The target is a CBS domain-containing protein from Myxococcota.

Its sequence is: MSADLSETATAVARRMREFRVGCVVVTQGARAIGILTDRDLVLRVMADALEPEKTLVSEIVTYDPTTLQQSDSIETALRLMRERGVRRLPIVRYDGKVTGIVTADDLTVLLAEELADLGAGIQHNVESTESR

Our starting binder, an 80-residue miniprotein, is: SEYSEDELRRIKEKAVALWSEEFGDGDYEEEVERFKEMEDYSEIADALRYAARLFAKRGKTEFAEIFEMAAEVFEIVASQ

Backbone model:
Amino acid sequence: MSADLSETATAVARRMREFRVGCVVVTQGARAIGILTDRDLVLRVMADALEPEKTLVSEIVTYDPTTLQQSDSIETALRLMRERGVRRLPIVRYDGKVTGIVTADDLTVLLAEELADLGAGIQHNVESTESR
Amino acid sequence: SEYSEDELRRIKEKAVALWSEEFGDGDYEEEVERFKEMEDYSEIADALRYAARLFAKRGKTEFAEIFEMAAEVFEIVASQ
Repeated sequence: MSADLSETATAVARRMREFRVGCVVVTQGARAIGILTDRDLVLRVMADALEPEKTLVSEIVTYDPTTLQQSDSIETALRLMRERGVRRLPIVRYDGKVTGIVTADDLTVLLAEELADLGAGIQHNVESTESR
Repeated sequence: SEYSEDELRRIKEKAVALWSEEFGDGDYEEEVERFKEMEDYSEIADALRYAARLFAKRGKTEFAEIFEMAAEVFEIVASQ
């Protein structure tokens, strides 16, 4: 889900509600230039008593977000989240187009599944990879 | 994607099971029981890294890597 610098905070908040997301990637063309979260709307608009219908994304966005490429590993994602103090990273293609967002919650679910696989004894031995 | 304390609890429960299965009949039974009772996310992260080192010493590289990544998840959540 994306937004553009000229949109209002209200428009973005409604989009977050409609699509049930807590975060949007801010784009210029197809290129990711920023990130804006529901927490940012609370802290940068509501707490500062700004008018949401007059406040532009350009005034409240976090510019130059750390991004992932589709080929990046879970380990890389977790390291970047920790190093940059963020819970969300936009995913971009090699051509710079935004394809999605990965969250710490997504990685938590994935790790729970990997741990379950190891515990169930269905670890397909790395050298064998699987009984195909 | 929602923040889920349930998912973190599931990770911890699975980690307890794996740690117990590999080490629970030896010198680490008390450490596993201590970990099972931990509630602070930073302490849980530290314990997961400790367990990762134990798995690594036994050549269980895949387990060690996953325990390290689980520790990172708990650290990320603890810091935010």

The site on the target spans two helical stretches, Ile74 to Arg82 and Asp105 to Gly119, and a loop from Gly85 to Arg87. Every structure here, and every gain, loss or tie, is computed rather than measured. Each variant makes one substitution in the current lead, the best design so far.

The starting binder has no reliable pose, so we cannot say what Glu65, in its fourth helix, touches. Does Glu65Arg reduce affinity for the target? No, it is predicted to raise it, and this variant becomes the current lead. Arg65 lies against the target's Glu75 and forms salt bridges with both Glu75 and Glu114. A negative side chain was probably unwelcome beside those two acids.

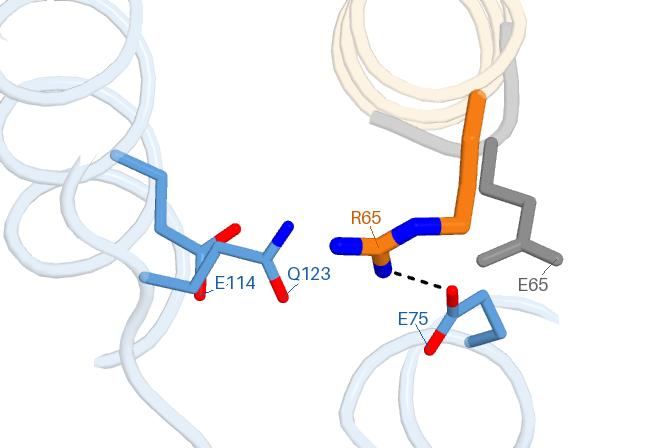
Glu65Arg near the target's Glu75, Glu114 and Gln123, with the old side chain gray, the new one orange and target residues blue. The close-ups each come from a single predicted structure, whose polar contacts are dashed; the text counts only contacts that most of the models share.

In the same helix, Phe63 rests on the target's Leu118. Would you keep the Phe63Ile variant or drop it? Either way; predicted binding hardly shifts, so the lead stands. Ile63 only grazes Leu118, while the binder's Val77 gains a backbone hydrogen bond to the target's Arg87. A smaller hydrophobic residue apparently suffices.

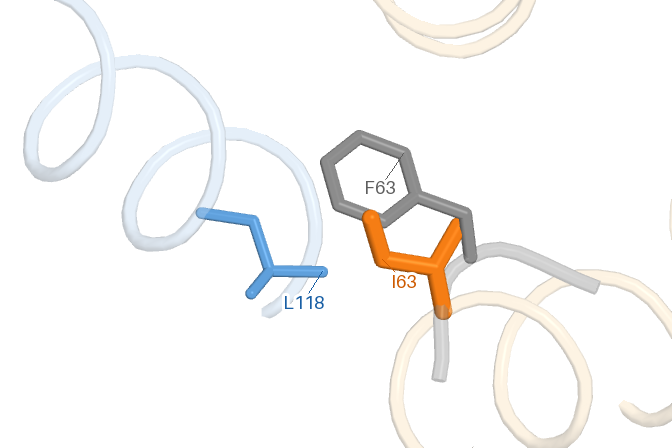
Phe63Ile beside the target's Leu118.

The binder's Met69 lies against the target's Ile74, Glu75, Leu78 and Leu111. What does Met69Arg do to target engagement? Probably little, by the prediction, and Met69 stays. Arg69 gives up Leu111 and pairs with Glu75 and Glu114, but the binder's Arg65 loses its bridge to Glu114. The two arginines may compete for the same acids.

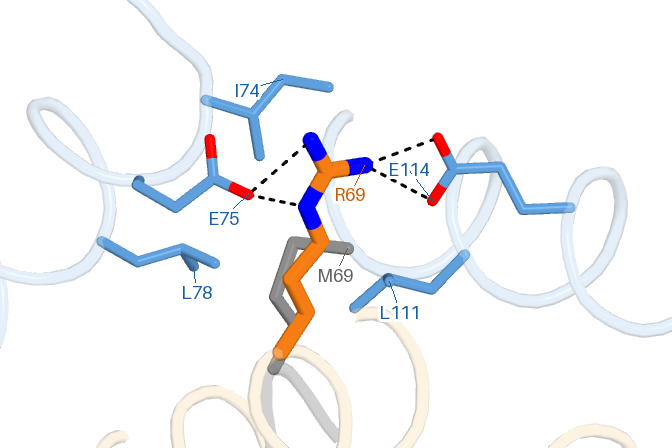
Met69Arg with the target's Ile74, Glu75, Leu78, Leu111 and Glu114.

Tyr3, in the binder's first helix, just brushes the target's Asp105. Is binding diminished in the Tyr3Lys variant? Yes, it is predicted to be, and no reliable pose remains. A lysine near an aspartate sounds attractive, and so faint an original contact does not explain the loss.

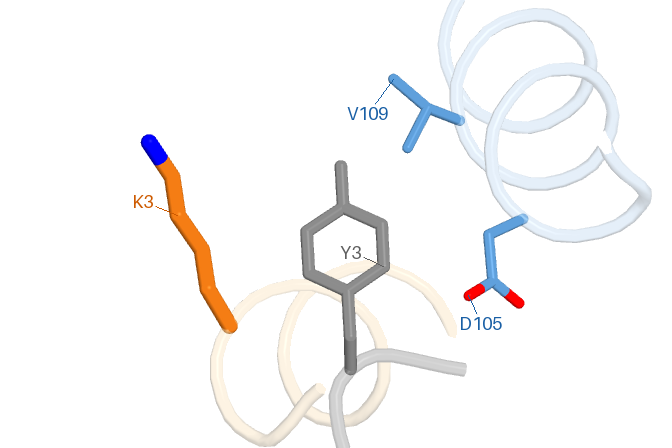
Tyr3Lys laid onto the earlier design's pose, near the target's Asp105 and Val109.

The binder's Glu72 leans on the target's Arg82 and forms a salt bridge with it. Does Glu72Lys retain, exceed or fall short of the current lead's binding? It falls short in the prediction. Lys72 lies against the target's Leu78 and Arg79 instead, and the binder's Ile76 loses Leu78. A positive charge probably sits badly near two arginines.

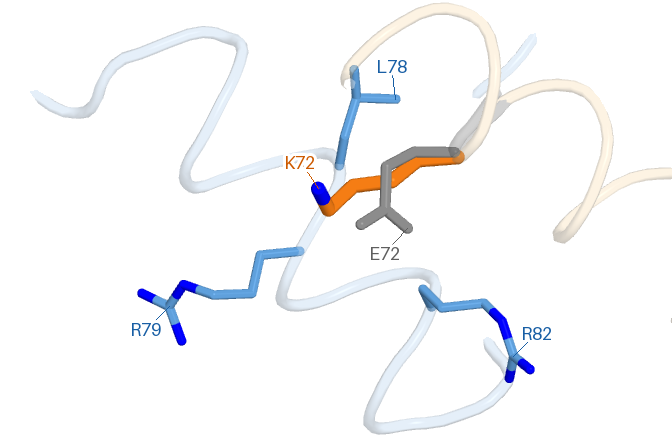
Glu72Lys with the target's Leu78, Arg79 and Arg82.

Return to Phe63, resting on the target's Leu118. Does Phe63Asp reduce affinity? Yes, predicted affinity falls, and the pose becomes uncertain. Since isoleucine is tolerated, the likely trouble is placing a short, charged group where a hydrophobic one faces leucine.

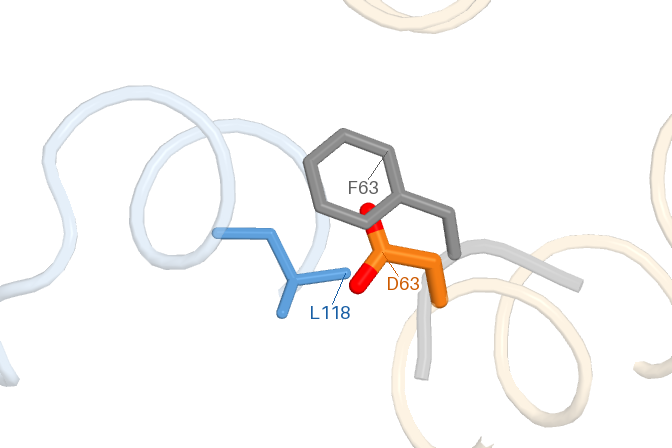
Phe63Asp beside the target's Leu118.

Ile76, in the binder's fourth helix, nestles against the target's Leu78, Met81 and Arg82. Would you keep Ile76Phe or drop it? Drop it; computed binding suffers. The ring reaches the target's Arg87 and Ala104 but leaves Leu78, and the binder's Met69, Val73 and Gln80 each lose a contact. The added bulk seems to disturb the neighboring fit.

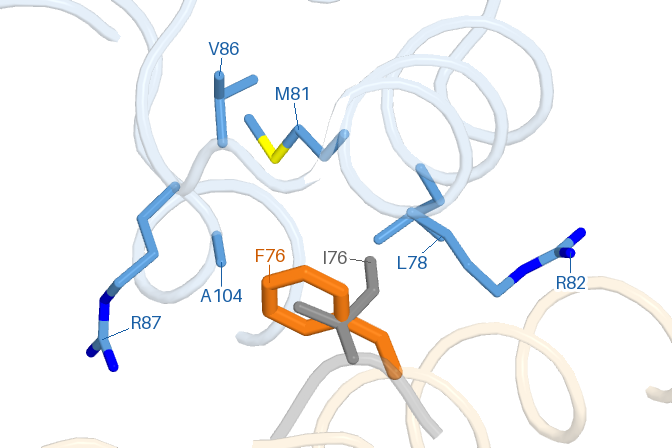
Ile76Phe among the target's Leu78, Met81, Arg82, Val86, Arg87 and Ala104.

In the binder's first helix, Glu7 lies on the target's Thr108 and Val109. What consequence do you predict for Glu7Leu? Probably stronger engagement, and this variant becomes the current lead. Leu7 touches the same two residues, although the binder's Ile11 loses Thr108. The gain likely comes from covering a largely nonpolar patch with hydrocarbon instead of a charge that prefers water.

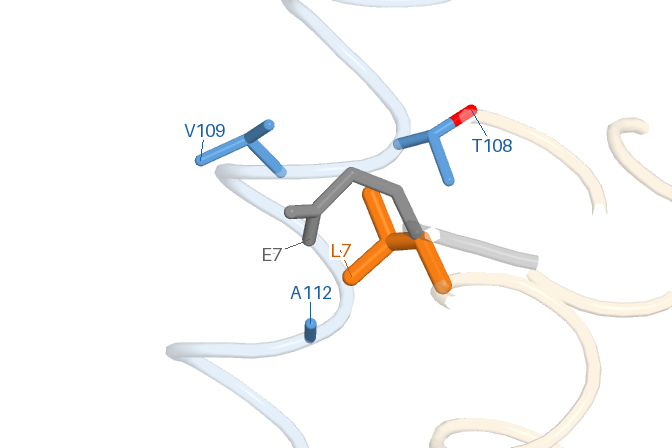
Glu7Leu with the target's Thr108, Val109 and Ala112.

Next door, the binder's Leu8 scarcely reaches the target's Thr108. Is binding diminished in the Leu8Phe variant? Yes, sharply in the prediction, with no dependable pose. That marginal contact offers little explanation, though the ring might disturb how the binder's own helices fit together.

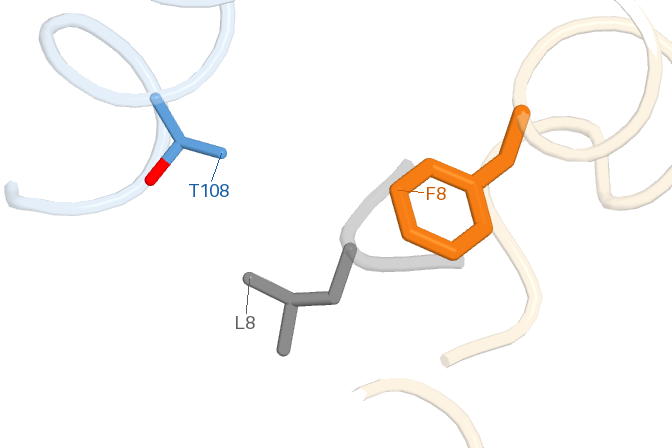
Leu8Phe laid onto the earlier design's pose, near the target's Thr108.

Phe67, in the binder's fourth helix, has no consistent contact with the target. Does Phe67Arg retain, exceed or fall short of the lead's binding? It is predicted to fall far short, and the pose is no longer reliable. Phenylalanine may support the binder's hydrophobic core, where a charge would be costly.

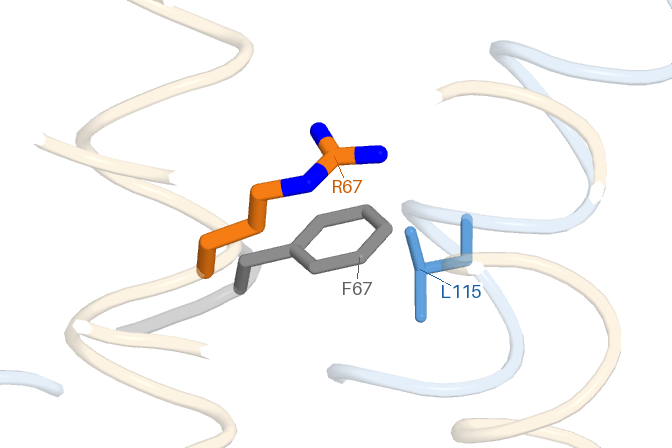
Phe67Arg near the target's Leu115.

The binder's Ile11 sits against the target's Leu111, Ala112 and Leu115. Does Ile11Leu reduce affinity? No, it raises predicted affinity greatly, giving us a new lead. Leu11 trades Leu115 for Thr108, and along the first helix, Leu7 gains the target's Asp105, Lys14 gains Ala112 and Leu18 gains Leu115. Some contacts go, including the bridge from the binder's Arg65 to the target's Glu114. Moving the side chain's branch one carbon outward seems to seat the whole helix better.

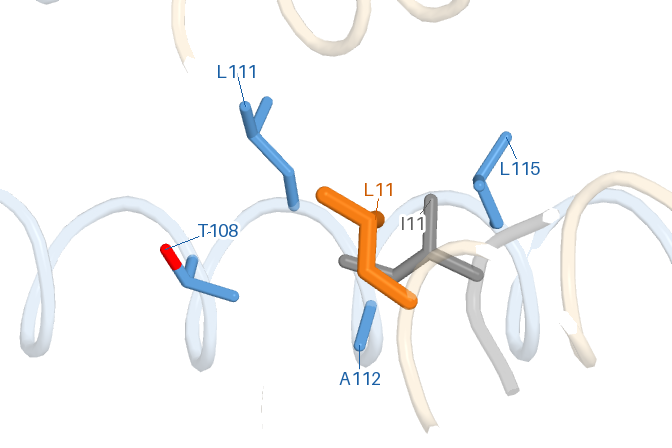
Ile11Leu with the target's Thr108, Leu111, Ala112 and Leu115.

The binder's Arg65 now has one salt bridge, to the target's Glu75. Would you keep Arg65Tyr or drop it? Either way; modelled binding is about level, and we stay with arginine. Tyr65 rests on Glu75, with small contact gains and losses elsewhere. This suggests that the earlier benefit owed much to removing glutamate, since a positive charge is dispensable.

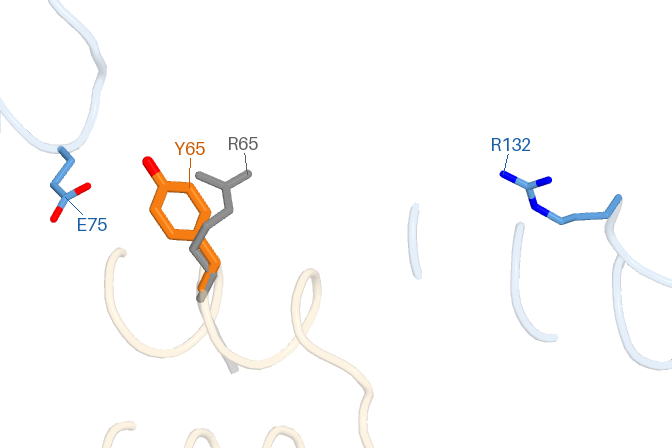
Arg65Tyr with the target's Glu75 and Arg132.

Val77, late in the binder's fourth helix, makes no lasting target contact. How does Val77Trp affect engagement? It is predicted to be much weaker, with no trustworthy pose. There may simply be no room for so large a side chain near the target's loop.

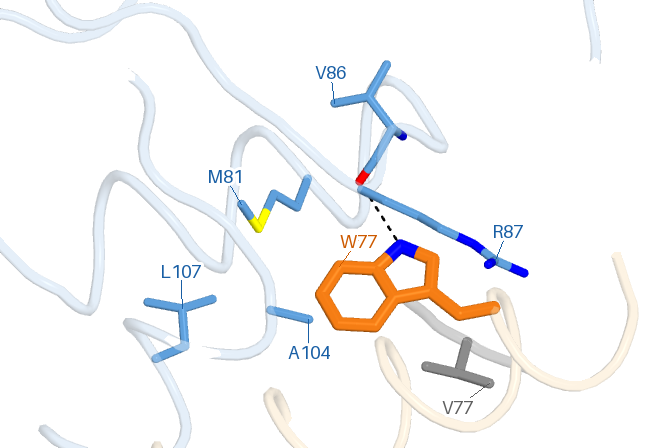
Val77Trp near the target's Met81, Val86, Arg87, Ala104 and Leu107.

In the current lead, Leu8 still only skims the target's Thr108. Is binding diminished by Leu8Phe in this setting? Yes, predicted binding drops, though less severely than before. Phe8 does settle onto Thr108, but the binder's Gln80 loses its hydrogen bond to the target's Arg87. The ring seems a poor fit in both settings, even when it adds contact.

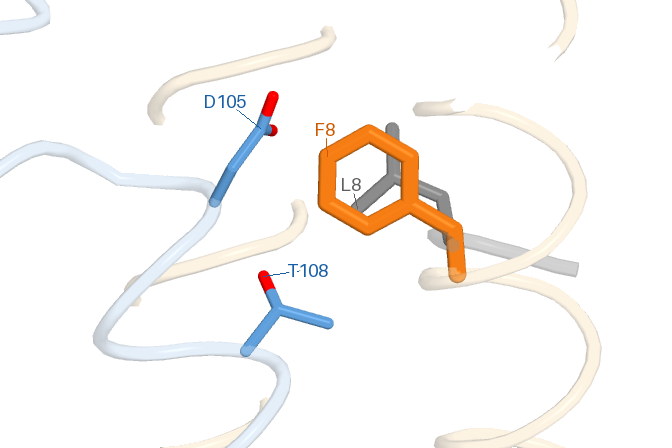
Leu8Phe with the target's Asp105 and Thr108.

Consider again the binder's Val77, with no regular partner on the target. Does Val77Asn retain, exceed or fall short of the lead's binding? It retains it in the prediction, and the lead is unchanged. The binder's Asn77 and Ser4 gain hydrogen bonds to the target's Arg87, while Gln80 loses its own to Gly85 and Arg87. The exchanges may cancel, and size seems to matter more here than polarity.

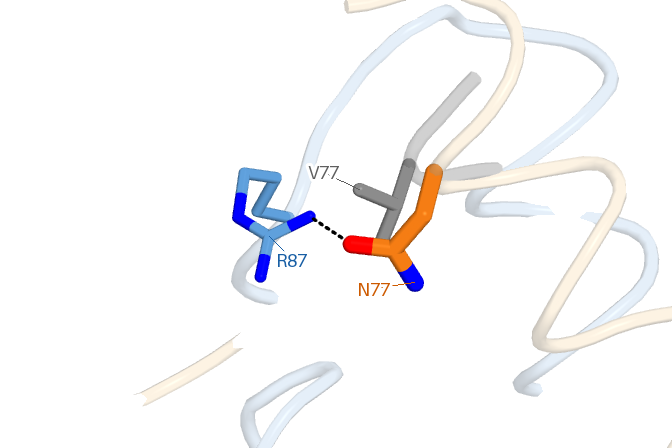
Val77Asn beside the target's Arg87.

The binder's Leu7 covers the target's Asp105, Thr108 and Val109. Does Leu7Val reduce affinity? Yes, computed affinity declines. Val7 keeps Thr108 and Val109 but no longer reaches Asp105. Valine is probably too short for the patch, and it also favors helices less than leucine does.

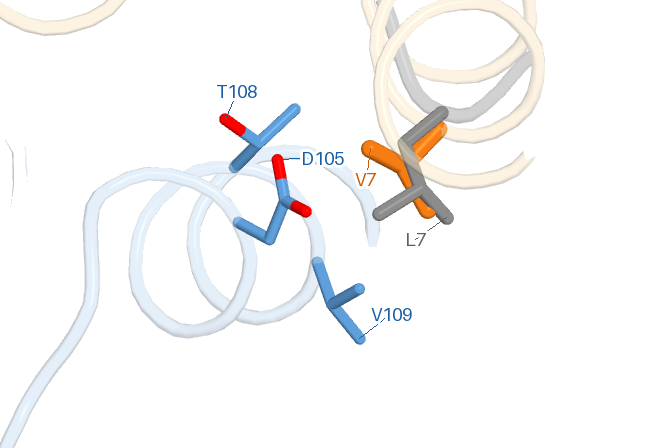
Leu7Val with the target's Asp105, Thr108 and Val109.

Starting again from Leu7 on those three target residues, would you keep Leu7Phe or drop it? Drop it; binding is predicted to suffer. Phe7 touches all three, and some contacts appear elsewhere, but the binder's Ser4 loses its hydrogen bond to the target's Asp105, and Ile66 leaves the target's Glu114. The ring may shift how the binder sits, so shape seems to count alongside hydrophobicity.

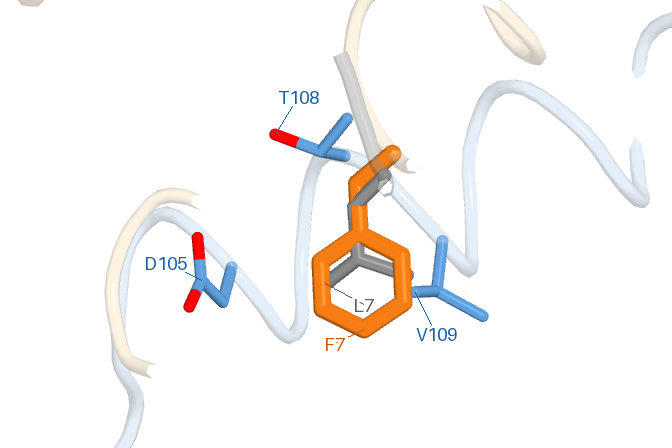
Leu7Phe with the target's Asp105, Thr108 and Val109.

The binder's Glu72 now touches the target's Leu78 and Arg82, keeping its salt bridge to the latter. What would Glu72Trp do to engagement? Probably nothing appreciable, by the prediction, so Glu72 stays. Trp72 spreads over the target's Glu75, Leu78, Arg79 and Arg82. Broad packing may repay the lost salt bridge without the repulsion lysine would bring.

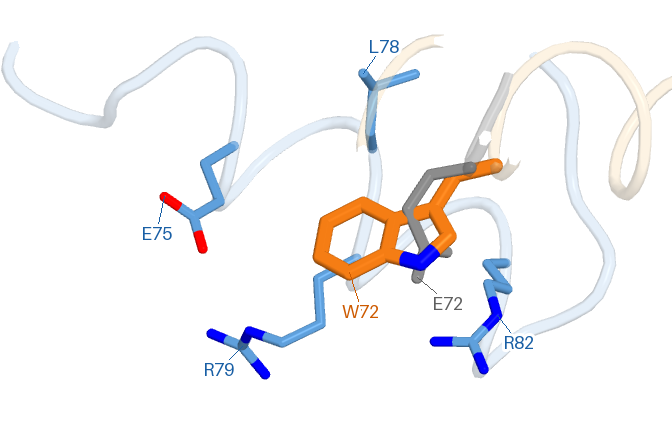
Glu72Trp with the target's Glu75, Leu78, Arg79 and Arg82.

The best design overall carries Glu65Arg, Glu7Leu and Ile11Leu. It has a confidently modelled interface and is predicted to bind far better than the starting design.

Its sequence is: SEYSEDLLRRLKEKAVALWSEEFGDGDYEEEVERFKEMEDYSEIADALRYAARLFAKRGKTEFARIFEMAAEVFEIVASQ

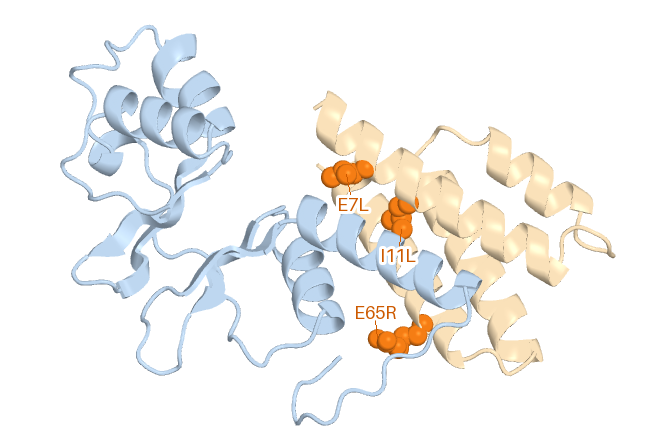
The final complex, with the target pale blue, the binder pale orange and the side chains that differ from the start as orange spheres.

So what does this target want? The predictions favor a well-fitted hydrophobic face against its helix from Asp105 to Leu118. The binder's first helix supplies Leu7 and Leu11, where leucine beats every alternative tried, flanked by Ser4, Lys14 and Leu18. Its fourth helix adds Phe63, Ile66 and Phe67 around the target's Leu115 and Leu118, with isoleucine acceptable at 63. Further along, the binder's Met69 and Ile76 cover the target's Leu78 and its neighbors, and Gln80 hydrogen-bonds to the target's loop.

Beside the target's charged residues, the predictions allow more choice: arginine or tyrosine at binder position 65, methionine or arginine at 69, and glutamate or tryptophan at 72. They disfavor like charges facing each other, as with glutamate at 65 or lysine at 72, as well as lysine at 3, aspartate at 63 and arginine at 67. They also weigh against valine at 7 and against the large rings tried at 7, 8, 76 and 77.